Student: The target is the bacterial copper chaperone CopZ: MATATSMTFTVQGLHCTGCADTLGSALRNLDGVIRARVDYETGQMEVRFDPDRVSEDDVRERIRASGFEPD

The starting binder is a nanobody: QVQLQESGGGLVQAGGSLRLSCAASGSISNIIAMGWYRQAPGKQRELVAAILRGGDTIYANSVKGRFTISRDNAANTVYLQMNSLKPEDTAVYYCNVLIRLSPYSYYSYWGQGTQVTVSS

With each chain numbered sequentially, where do they meet?

Tutor: Mainly on the target's helix from T17 to N29, the loop from Q12 to C16, and the stretch from S66 to E69. All structures and binding effects here are computed rather than measured. Each trial mutates the best design so far, the template, and is compared with it.

Student: In the first trial, is binding diminished in the binder's N96W variant?

Tutor: Yes, it is predicted to be greatly diminished. N96, in CDR3, only grazes the target's T17, and with tryptophan no reliable complex emerges. The large ring may simply lack room.

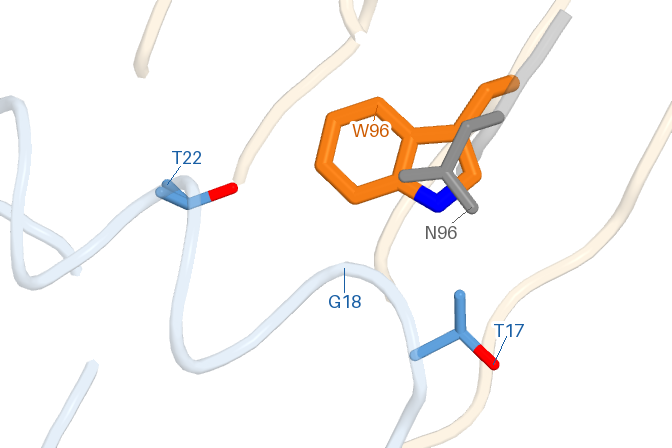
N96W beside target T17, G18 and T22, with the old side chain gray, the new one orange and target residues blue. Each close-up shows one of several predicted models, with close polar atoms joined by dashes; the text follows the consensus of the predictions, so the two can differ.

Student: Classify R100Y as affinity-enhancing, affinity-reducing or neutral.

Tutor: Strongly affinity-reducing, by prediction. R100 in CDR3 forms a salt bridge with the target's E69 and a hydrogen bond to the backbone of G67. Tyrosine has no positive charge to offer E69, which may be why the variant finds no convincing pose.

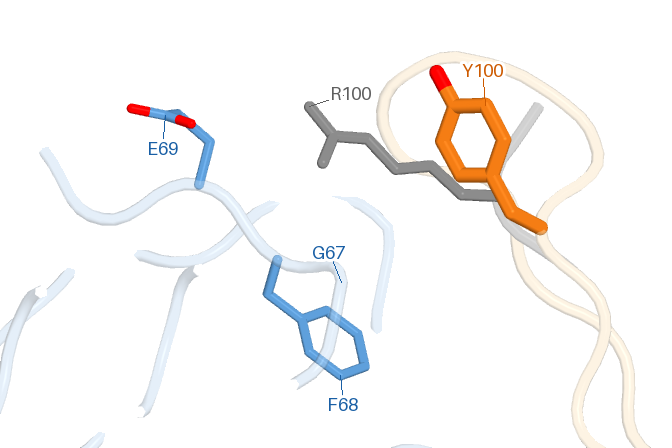
R100Y with target G67, F68 and E69.

Student: If I drop Y104F from the panel, do I miss a better binder?

Tutor: No, its predicted binding is about the same. Either ring at this CDR3 position rests against the target's Q12, so the hydroxyl seems dispensable.

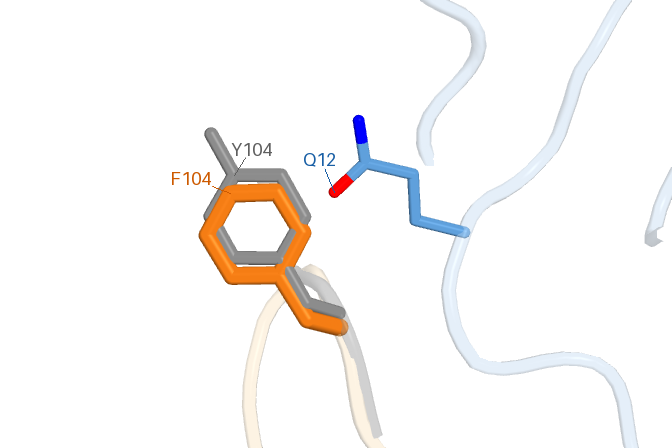
Y104F next to target Q12.

Student: How would you characterise the impact of L52F/I58V on the bound state?

Tutor: It is stabilised in the model, and this becomes the template. In CDR2, L52 touches only the target's S66, whereas F52 also reaches T22 and A26. V58 keeps isoleucine's contacts with S25 and A26 and adds N29, while the binder's framework Y37 gains a hydrogen bond to T22. A larger ring beside a smaller neighbour may fit the helix better, but neither mutation can take the credit alone.

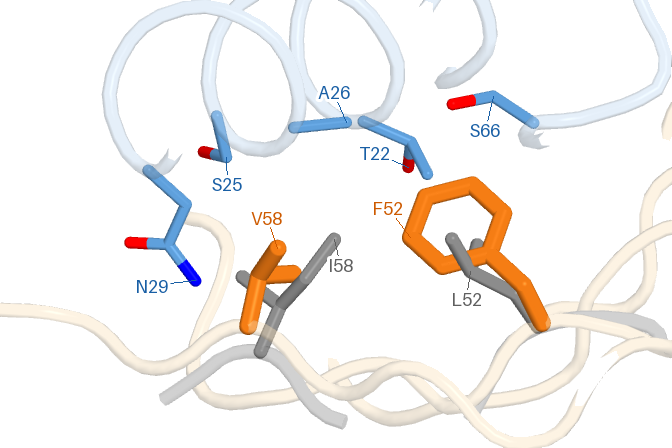
L52F/I58V against target T22, S25, A26, N29 and S66.

Student: Would Y104F be a step backward on this new template?

Tutor: More like standing still, the prediction says. Phenylalanine again lies against Q12 as tyrosine does, and the template is unchanged.

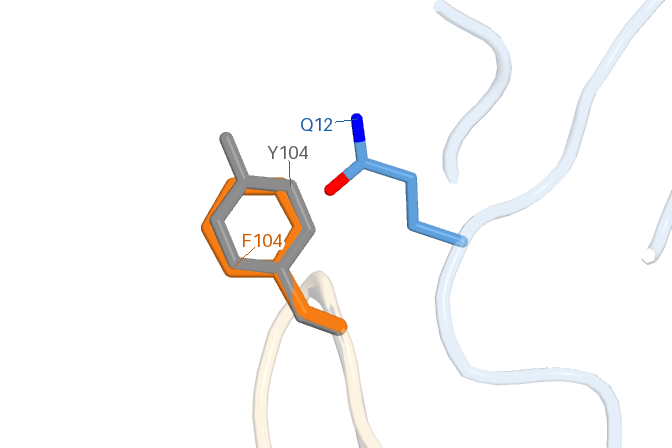
Y104F and the target's Q12.

Student: I'm thinking about D56Q/Y106A. Worth it?

Tutor: Probably not; binding is predicted to fall sharply, with no dependable pose. D56 in CDR2 makes a salt bridge with the target's R62. Y106 in CDR3 packs against V11, G13 and F68 and hydrogen-bonds to the E69 backbone. The pair removes both a charge and a ring, so either loss could be responsible.

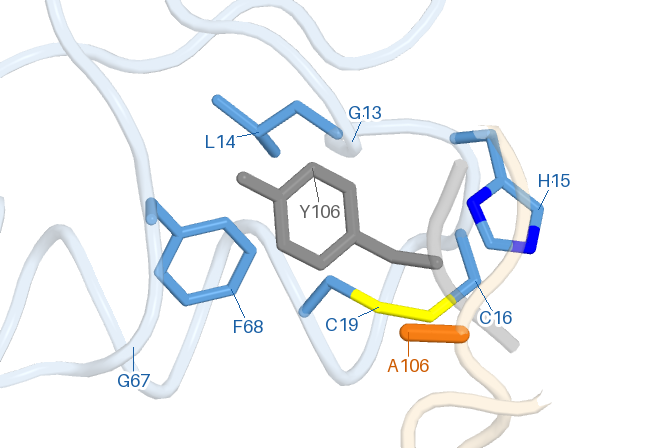
Y106A near target G13, L14, C16, C19, G67 and F68.

Student: Is binding diminished with I32H?

Tutor: Yes, severely, in the prediction. I32 in CDR1 sits against the target's G67 and F68, and histidine gives no credible complex. A flat, polar ring probably suits that nonpolar contact poorly.

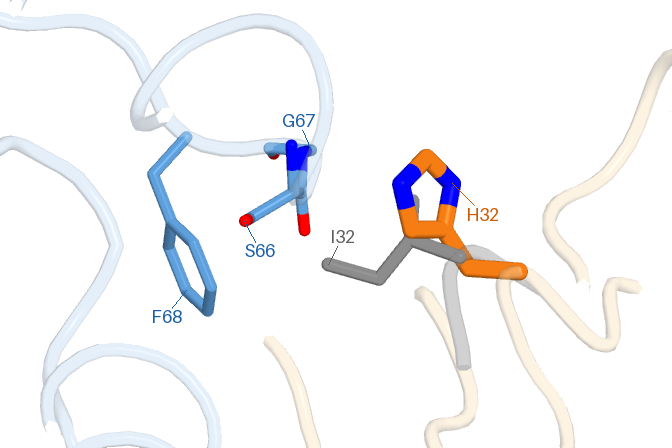
I32H with target S66, G67 and F68.

Student: And how would you classify I32L?

Tutor: As predicted to be strongly affinity-reducing, again without a trustworthy pose. Leucine matches isoleucine in size and greasiness but branches farther from the backbone, which suggests that shape matters against G67 and F68.

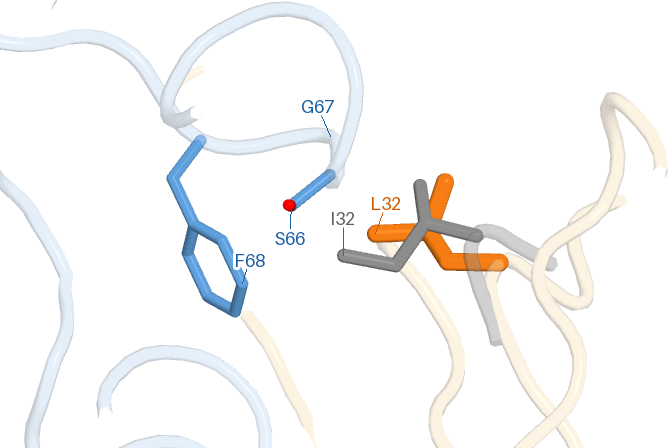
I32L beside target S66, G67 and F68.

Student: Would dropping V58I/Y106S mean missing a better binder?

Tutor: No, drop it; modelled binding declines steeply and the placement becomes uncertain. Position 58, on the target's S25, A26 and N29, merely regains its starting residue. I therefore suspect the loss of the Y106 ring against V11, G13 and F68, though this trial cannot separate the two.

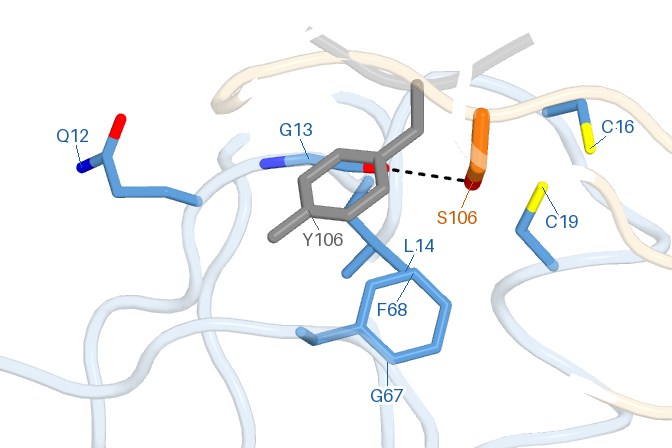
Y106S near target Q12, G13, C16, C19, G67 and F68.

Student: What impact does Y104S have on the bound state?

Tutor: It is essentially unaltered in the model. Even little serine keeps touching Q12, so the ring itself appears to add little.

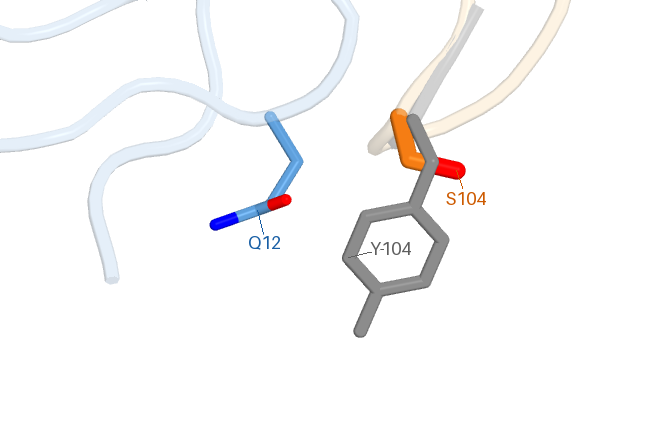
Y104S alongside target Q12.

Student: Would D56N/Y106F be a step backward?

Tutor: Yes, predicted binding worsens greatly, and no clear pose remains. Asparagine lacks the charge that pairs D56 with R62. Phenylalanine keeps the ring at 106 but lacks the hydroxyl, a likely source of the bond to the E69 backbone. Either small change could be the costly one.

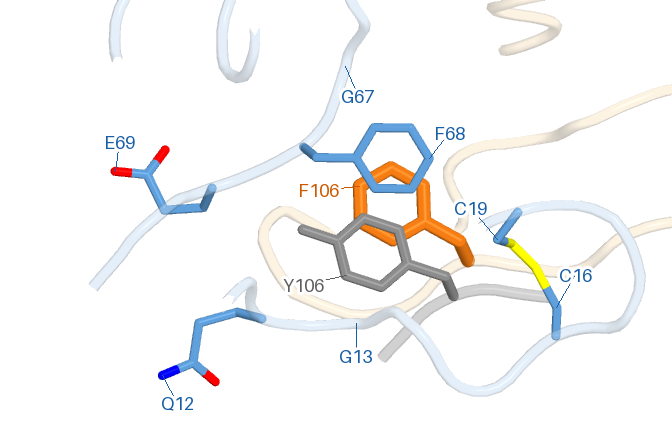
Y106F near target Q12, G13, C19, G67, F68 and E69.

Student: Is Y104R/Y106S worth trying?

Tutor: Probably not; a large fall in binding is expected, with no reliable complex. Position 104, beside Q12, has been tolerant so far, so suspicion falls on serine failing to cover V11, G13 and F68 as Y106 does.

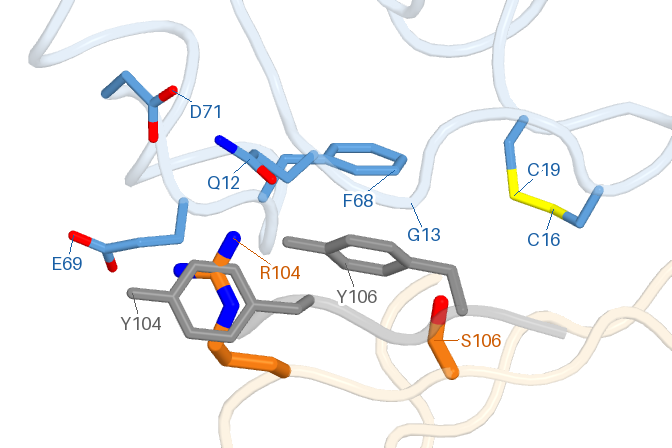
Y104R/Y106S laid onto the template's pose, near target Q12, G13, F68, E69 and D71.

Student: Is binding diminished in the Y107D variant?

Tutor: No, it is predicted to be enhanced, and Y107D joins the template. Y107 in CDR3 only brushes the target's C16, and aspartate only brushes C19. These faint contacts don't explain the gain.

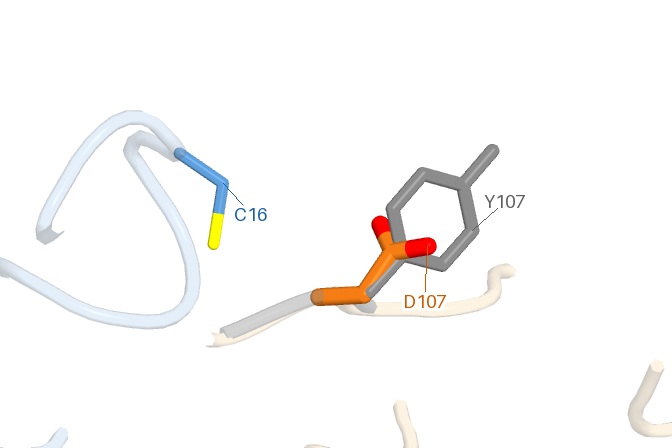
Y107D near target C16.

Student: How does S108E classify?

Tutor: Affinity-enhancing, as computed, so it is carried forward too. S108 in CDR3 packs against the target's C16. Glutamate keeps that contact and adds a hydrogen bond to the G18 backbone, although the binder's V58 loses touch with N29. G18 lies at the start of a helix, where free backbone NH groups often welcome a carboxylate, and the longer side chain plausibly exploits that.

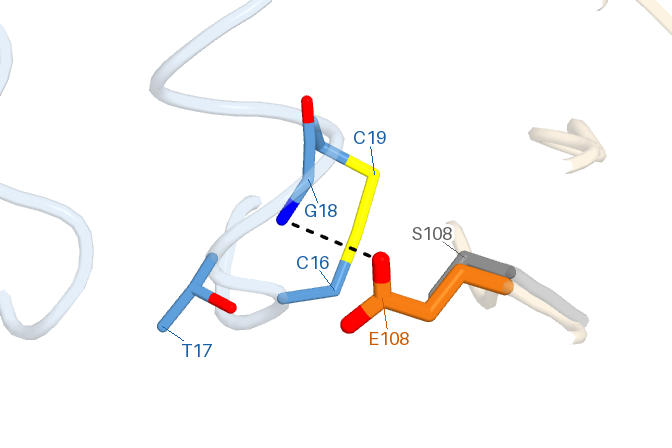
S108E with target C16, T17, G18 and C19.

Student: Do I miss a better binder by dropping I99L/Y104R?

Tutor: No, it is expected to bind about the same, so the template stays. Neither residue at CDR3 position 99 steadily touches the target. R104 keeps the packing on Q12 and adds a hydrogen bond to it, but the binder's R100 loses its bond to the G67 backbone. Those changes may offset each other.

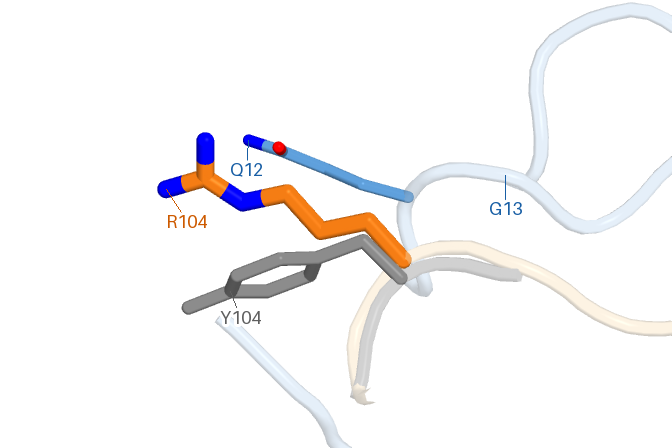
Y104R beside target Q12 and G13.

Student: How does I32T affect the bound state?

Tutor: It is heavily destabilised in the model. Threonine still touches G67 but no longer F68, and R100 loses its hydrogen bond to the G67 backbone. Threonine branches like isoleucine but is shorter and polar, so the position seems to need nonpolar reach as well as shape.

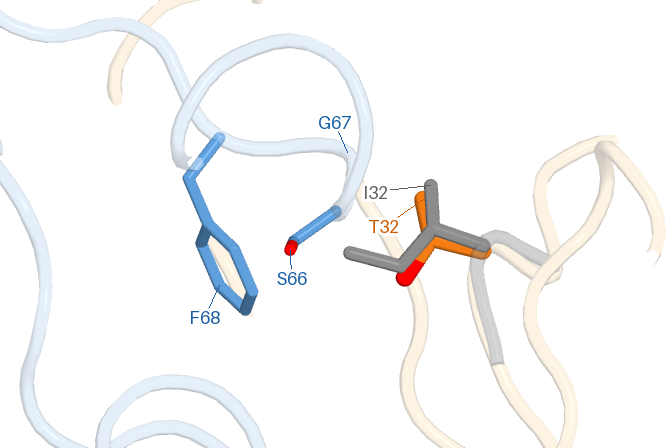
I32T against target S66, G67 and F68.

Student: Would Y106H be a step backward?

Tutor: Yes, a large one by prediction. Histidine hydrogen-bonds to the backbones of G13 and G67 and packs on C19 and F68, and V58 regains N29. However, tyrosine's packing on V11 and G13 and its bond to the E69 backbone are gone. The new contacts apparently cannot replace them, and this lone mutation shows that Y106 matters in its own right.

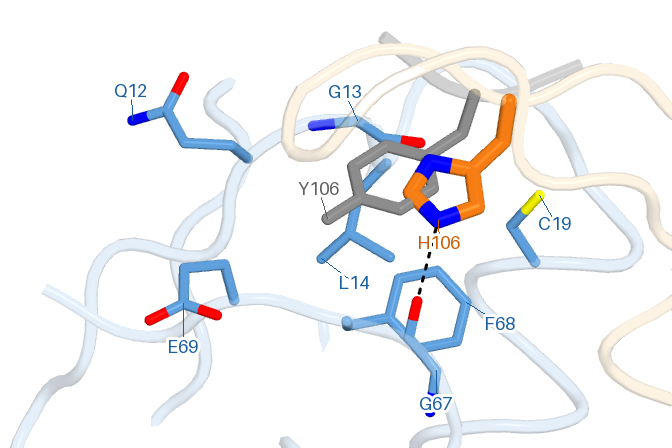
Y106H among target Q12, G13, L14, C19, G67, F68 and E69.

Student: Which design is best overall?

Tutor: The one carrying L52F/I58V/Y107D/S108E, with a confidently modelled interface and far better predicted binding than the start: QVQLQESGGGLVQAGGSLRLSCAASGSISNIIAMGWYRQAPGKQRELVAAIFRGGDTVYANSVKGRFTISRDNAANTVYLQMNSLKPEDTAVYYCNVLIRLSPYSYDEYWGQGTQVTVSS

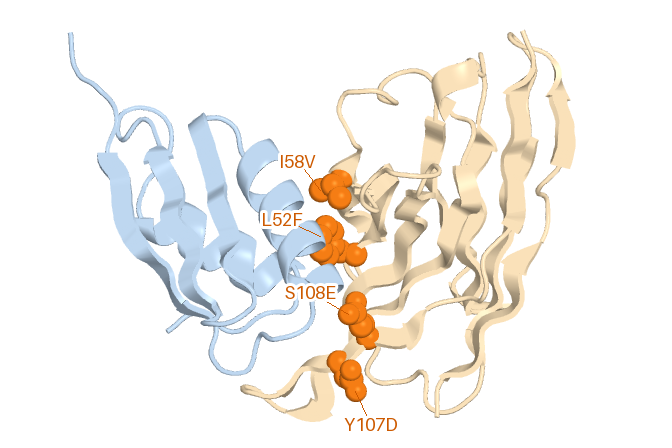
The final complex, with the target pale blue, the binder pale orange and the mutated side chains as orange spheres.

Student: So what does this target want from a binder?

Tutor: Around the target's G67, F68 and E69, the predictions favor isoleucine at binder position 32, arginine at 100 and tyrosine at 106, which also reaches V11 and G13. Along the helix, they favor aromatic F52 paired with small V58, while Y37 and L98, never varied, also make contact. Near the target's cysteines they favor acidic residues: E108, which bonds to the G18 backbone, and D107, for reasons that remain unclear.

Position 104 accepts varied side chains without a predicted gain. D56 is unresolved, since it changes only alongside Y106 and its salt bridge is not among the final contacts. The predictions argue against tryptophan at 96, trading R100 for tyrosine, and replacing I32 or Y106, even with similar-looking residues.